# A nanobody against the strands of an ABM domain

A leucine juts from a strand of an ABM domain-containing protein from Actinomycetes, offering a binder both a greasy side chain and a stretch of backbone for hydrogen bonding. A nanobody was modelled against the surface around it, and a script tried edits one after another, each time on the running best. All structures and binding effects described here were computed, and none was measured.

Target sequence: MTPVSLTGRLVCATRADADLVEQLLPDHIALTRAEPGCLSFAVTRRIDEPLVWDVDELFDGEGSFRAHQARVAASEWGRRTAAIRRDYVVVGLG

Starting nanobody: QVQLVETGGGLVQPGGSLRLSCTASGFTFSDYAMTWYRQAPGKQRELVAVISSKGDYTNYTDSVRGRFTISRDNTKNMVYLQMNSLKPEDTAVYYCNVHSKRSWGQGTQVTVSS

Predicted structure:
């Protein structure tokens, strides 16, 4: 089995975007942590850069990671935060 | 600031057992999967075992499967590695890690020798 990790940053351009992230993130975290194959999922707002969150995801394999991406794309989180910049690195695919 | 402190290493004979402990601080421990790595002299660090944030999933590198058991206690911010049936090939410094944080402790030396 090859775990898939995603690390990086969610980078808001405006305070309005950051407020939206803060509003929607608790449900997004809870739903992701309930997914089969989610080993860990953390999204943490930086203290010194309050428009930036650190993102740290680990899934048990590519199948679980792809299922997660599909669920997010169809979710309120995915729709409403789609324009917010993501600087991600994924390791463990293919 | 992430801090990881490994203890429990020592000198044992082949076939012996050791239990390693790792105390973690500086992050929300129960949100993260935890990993044990080891590094023998002159070699790269290698993955030994992983445990999910809830502790309900574990996996191991093939050379230790069936001999080592990873576990965690989220109330104490501790991760453990029970090592049974130790072999000279298990001689290494053992490190715990939170997968993507890149912070390392000093590690704990395990030496398996007759």
């Amino acid at each position: 089995m090859t775990p898939v990790s995603l690390t990086g940053r969610l980078v808001c351009a405006t305070r309005a975007d950051a407020d939206l992230v803060e509003q929607l993130l608790p449900d997004h975290i809870a739903l992701t942590r309930a997914e089969p194959g989610c080993l860990s999922f953390a999204v943490t707002r930086r203290i010194d850069e309050p428009l930036v969150w650190d993102v740290d995801e680990l899934f048990d394999g590519e199948g679980s990671f792809r299922a997660h991406q599909a669920r997010v794309a169809a979710s309120e989180w995915g729709r409403r935060t789609a324009a917010i910049r993501r600087d991600y690195v994924v390791v463990g695919l293919g | 600031q992430v801090q990881l402190v490994e203890t429990g290493g020592g000198l044992v004979q082949p076939g012996g057992s050791l239990r390693l402990s790792c105390t973690a601080s500086g992050f929300t421990f129960s949100d993260y999967a935890m990993t044990w790595y080891r590094q023998a002299p002159g070699k790269q660090r290698e993955l030994v075992a992983v445990i999910s944030s809830k502790g309900d999933y574990t996996n191991y590198t093939d050379s230790v499967r069936g001999r080592f058991t990873i576990s965690r206690d989220n109330t104490k911010n501790m991760v453990y590695l029970q090592m049974n049936s130790l072999k000279p090939e298990d001689t290494a410094v053992y490190y715990c890690n939170v997968h993507s944080k890149r912070s390392w402790g000093q590690g704990t030396q395990v030496t398996v020798s007759s």

Residues are numbered sequentially along each chain, not by an antibody scheme. The leucine was the target's L39, which shared the strands of the site with S5, S40, A42, D56 and L58. The target also contributed R33 from a helix and M1, P3 and D60 from loops.

## CDR1 and CDR2 around the target's L39 and R33

The first mutant combined S53→D in CDR2 with K101→G in CDR3, and it ranked lower than the start. The binder's S53 had rested against the target's S40 and hydrogen-bonded to the backbone of L39 through both its own backbone and its hydroxyl, while K101 had no lasting contact. The mutant could not be placed reliably on the target. A carboxylate may be a poor substitute for a hydroxyl so close to backbone, although neither edit was tested alone.

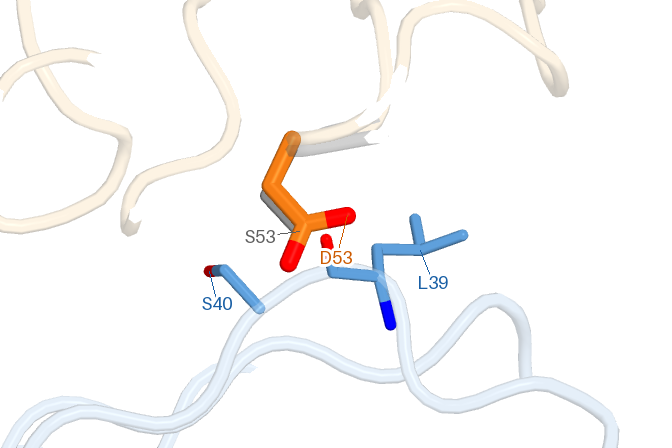
S53→D beside the target's L39 and S40, with the old side chain in gray, the new one in orange and target residues in blue. Here and below, any dashes link polar atoms that lie close in one sampled model; some don't hold up in repeat predictions, and the text doesn't count them.

D31→E, in CDR1, left the ranking about where it was. The binder's D31 had lain against the target's R33 and formed a salt bridge with it. The longer glutamate only grazed R33, S40, F41 and A42 on the target, which suggested that this design could spare the bridge, at least with an acid still in place. The edit was not kept.

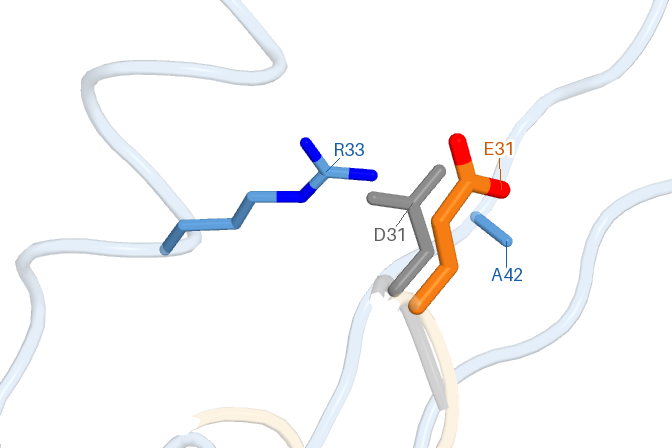
D31→E with the target's R33 and A42.

With S52→P in CDR2, the design ranked lower. The binder's serine had sat against the target's L39, and the proline mutant found no dependable binding position. Proline restricts the backbone, so it may have bent the loop away from the strand.

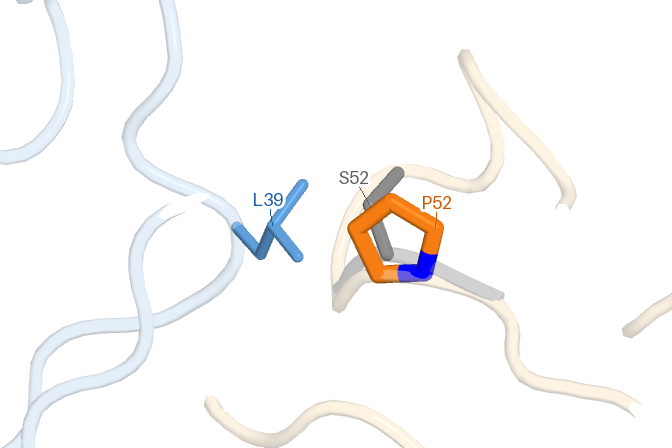
S52→P laid onto the earlier design's pose, beside the target's L39.

Pairing S53→W with K101→G produced a mutant that ranked higher and became the running best. The binder's W53 gave up the hydroxyl's hydrogen bond but kept the backbone pairing with the target's L39, and it now lay against R33 as well as S40. A broad indole ring is a natural partner for an arginine side chain. The binder's G101, like the lysine before it, made no consistent contact. Since K101→G had also accompanied S53→D, tryptophan evidently suited position 53 better than aspartate, though the gain over the start belonged to both edits together.

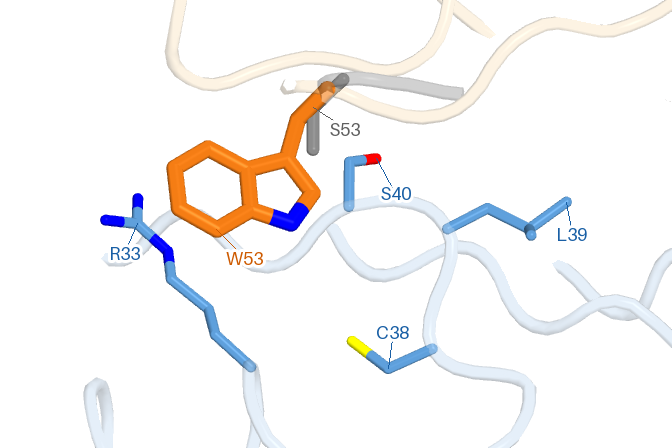
S53→W with the target's R33, C38, L39 and S40.

## CDR3 over the target's D56

H99→G, in CDR3, ranked far higher and was carried forward. The binder's histidine had leaned on the target's S5 and L58 in the starting design, and in the running best it hydrogen-bonded to D56. Glycine only brushed the target's S40, D56 and L58, but the binder's neighbouring S100 gained a backbone hydrogen bond to D56. Removing the ring probably gave the loop the room or flexibility to bring its main chain against the strand.

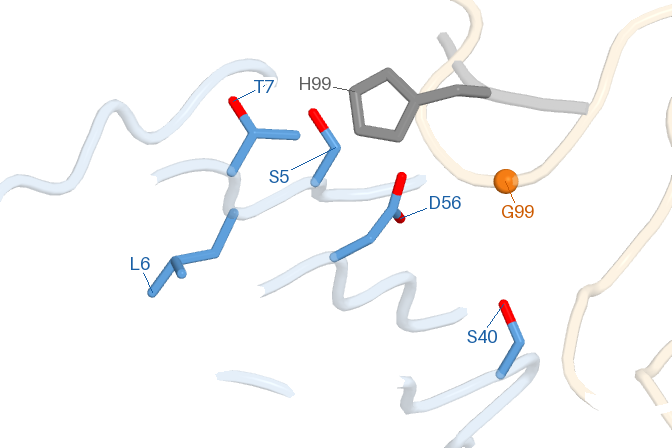
H99→G with the target's S5, L6, T7, S40 and D56.

## CDR1 and CDR2 along the strands

The double mutant D31→G and Y57→T ranked far lower than the running best. In CDR1, glycine lost the salt bridge to the target's R33 and made only glancing contact with R33, S40 and F41. In CDR2, tyrosine had spanned the target's L39 and D60, whereas threonine reached only L39. Trimming both loops at once may have been too much, but the cost could not be assigned to either edit.

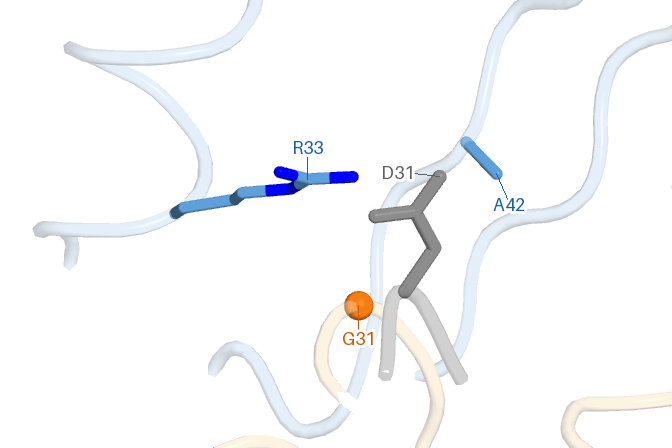
D31→G, from the mutant that also carried Y57→T, with the target's R33 and A42.

S52→Y also ranked far lower. Where the binder's small serine had fitted against the target's L39, there was now a bulky ring, and no convincing complex emerged. The likeliest reading was that CDR2 lay too close to the strand to accommodate it.

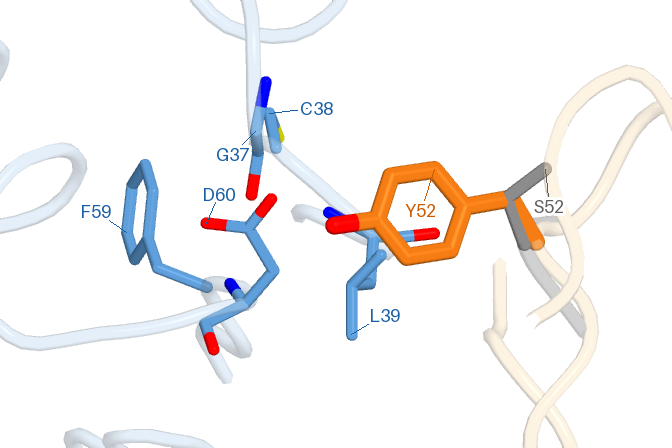
S52→Y laid onto the earlier design's pose, with the target's G37, C38, L39, F59 and D60.

The CDR1 edit A33→Y sent the design far lower in the ranking. The binder's alanine had touched the target's L39 while making a backbone hydrogen bond to S40. With tyrosine, the nanobody's placement became uncertain. Such a bond demands a close approach, which a methyl group allows and an aromatic ring probably obstructed.

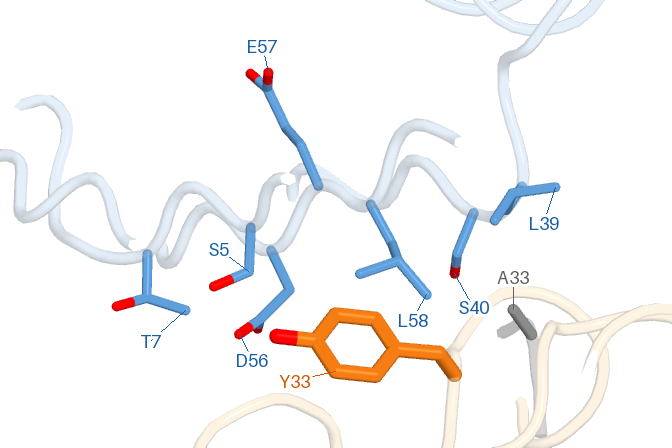
A33→Y with the target's S5, T7, L39, S40, D56, E57 and L58.

Back in CDR2, S52→W ranked far lower. The serine's contact with the target's L39 gave way to a model with no settled binding position. Tryptophan had been accommodated at the binder's position 53, but adjacent side chains often point in different directions, and position 52 appeared to have much less space.

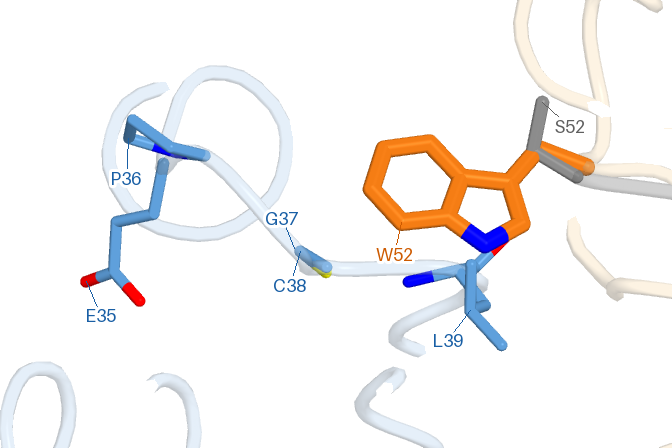
S52→W laid onto the earlier design's pose, with the target's E35, P36, G37, C38 and L39.

When D31→G was combined with Y57→V, the mutant ranked far lower. The original residues had supplied the salt bridge to the target's R33 and the packing against L39 and D60, and this time the complex was too uncertain for new contacts to be read. D31→G was common to this pair and the threonine pair, making it a suspect. However, both also put a short, branched residue at position 57, so the cause remained open.

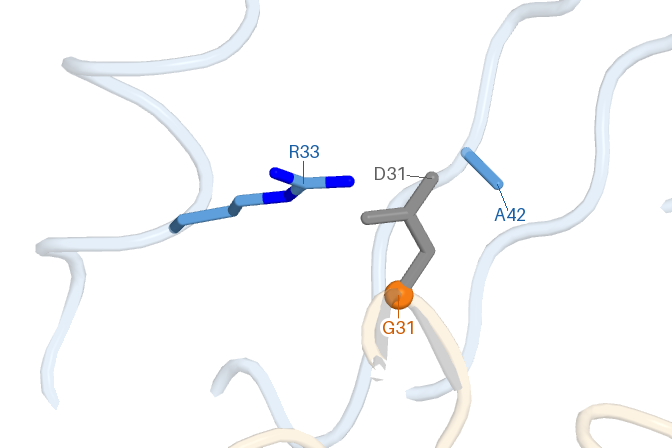
D31→G, from the mutant that also carried Y57→V, with the target's R33 and A42.

On its own, Y57→I ranked about level with the running best. Isoleucine maintained the contact with the target's L39 and let go of D60. The aromatic ring therefore seemed dispensable when another sizeable hydrophobic side chain could cover the leucine. The running best retained its tyrosine.

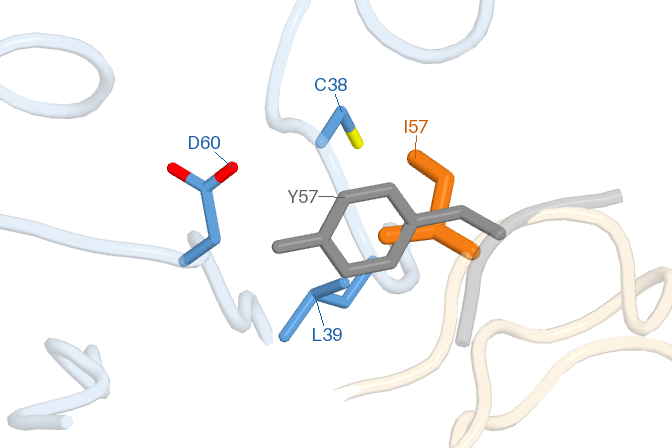
Y57→I with the target's C38, L39 and D60.

The mutant carrying Y32→N in CDR1 ranked far lower. The binder's Y32 had stretched across the target's A42 and D56, and without it the nanobody had no well-defined position. Asparagine is short and polar, and it presumably could not replace the broad surface that the ring had laid over the strands.

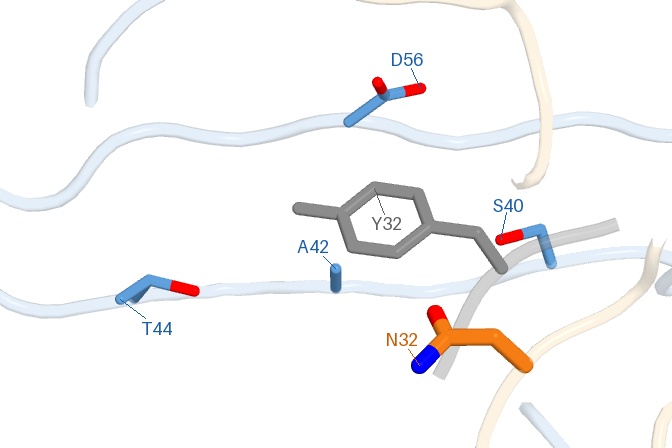
Y32→N with the target's S40, A42, T44 and D56.

One residue along, A33→P likewise ranked far lower. Alanine's contact with the target's L39 and its backbone bond to S40 gave way to an unreliable placement. Proline is much smaller than tyrosine, but it lacks an amide hydrogen and constrains the chain, either of which could have upset the close fit at S40.

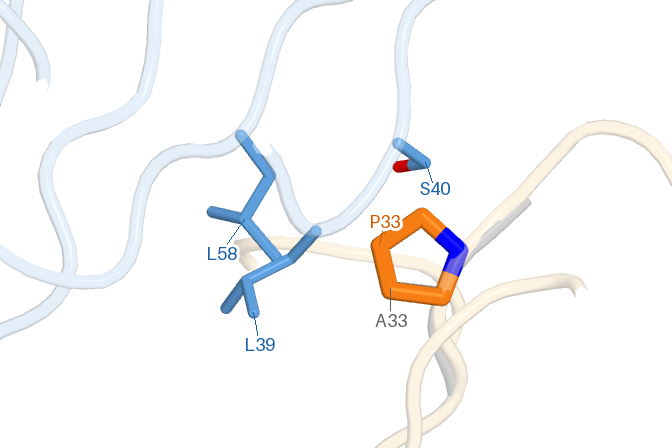
A33→P laid onto the earlier design's pose, with the target's L39, S40 and L58.

## Around the target's D56 and N-terminal segment

S100→G, in CDR3, ranked higher and joined the running best. The binder's serine had bonded to the target's D56 through both side chain and backbone, and glycine preserved only the backbone bond. The contacts alone did not explain the gain. One possibility was that a run of glycines from 99 to 101 let the loop reach D56 with less strain.

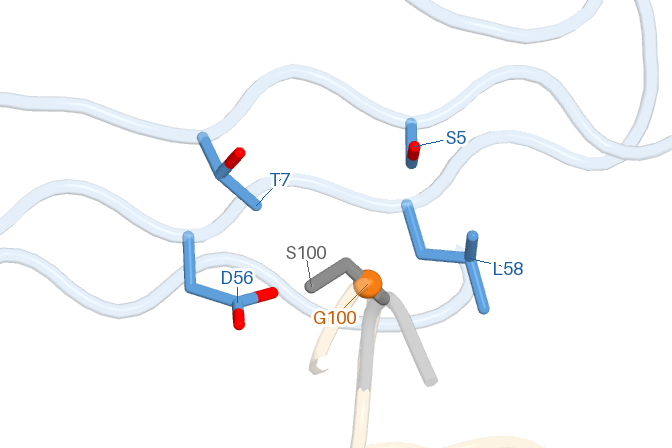
S100→G with the target's S5, T7, D56 and L58.

Together, A33→R in CDR1 and N59→D in CDR2 ranked far lower. The binder's A33 had been nestled against the target's L39 and S40, and its N59 had touched the target's M1. No trustworthy arrangement was found for the mutant. Crowding by the long arginine would fit the other results at the binder's position 33, though the new charge at 59 may also have contributed.

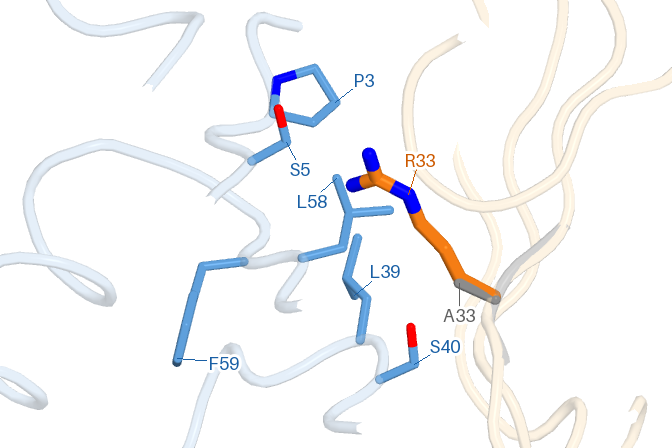
The binder's A33→R laid onto the earlier design's pose, with the target's P3, S5, L39, S40, L58 and F59.

G100→Q ranked lower and was set aside. Glutamine rested against the target's S5, but the backbone hydrogen bond from position 100 to the target's D56 disappeared, and the binder's R102 formed a salt bridge with D56 instead. The new contacts apparently did not make up for losing the close approach of the main chain.

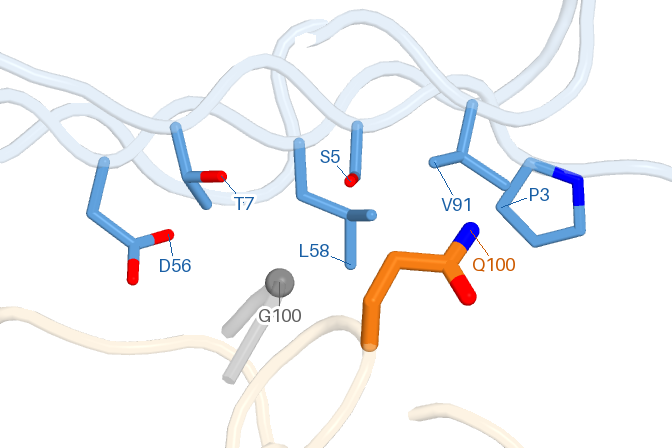
G100→Q with the target's P3, S5, T7, D56, L58 and V91.

## The whole interface

The best design overall carried S53→W, H99→G, S100→G and K101→G. It ranked far higher than the start, and its interface was predicted with confidence. Alongside the loop contacts, the binder's framework residue L47 lay against the target's M1 and P3.

Final nanobody: QVQLVETGGGLVQPGGSLRLSCTASGFTFSDYAMTWYRQAPGKQRELVAVISWKGDYTNYTDSVRGRFTISRDNTKNMVYLQMNSLKPEDTAVYYCNVGGGRSWGQGTQVTVSS

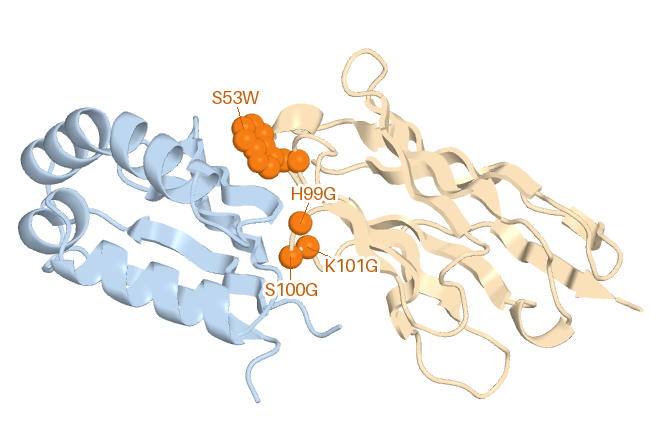
The whole final complex, with the target in pale blue, the binder in pale orange and the side chains that differ from the start as orange spheres.

The predictions favored a binder that brought its backbone close to this target's strands, with hydrogen bonds from binder position 33 to S40, from 53 to L39 and from 100 to D56. Small residues suited the tight spots: alanine at 33 and serine at 52 beside the target's L39, and glycine at 99 and 100 near its D56.

Large side chains had their own places. The models favored tyrosine at binder position 32, across the target's A42 and D56, and tryptophan at 53 against its R33, tested only alongside G101. Position 57 could cover the target's L39 with tyrosine or isoleucine, and position 31 accepted either acid in the starting design.

The predictions argued against bulk or proline at binder positions 33 and 52, asparagine at 32, glutamine at 100 and probably aspartate at 53. They also disfavored removing the acid at 31 while shortening 57. Above all, expected binding was best when the large side chains had surface to lie on and the small ones left the backbone free to reach the target.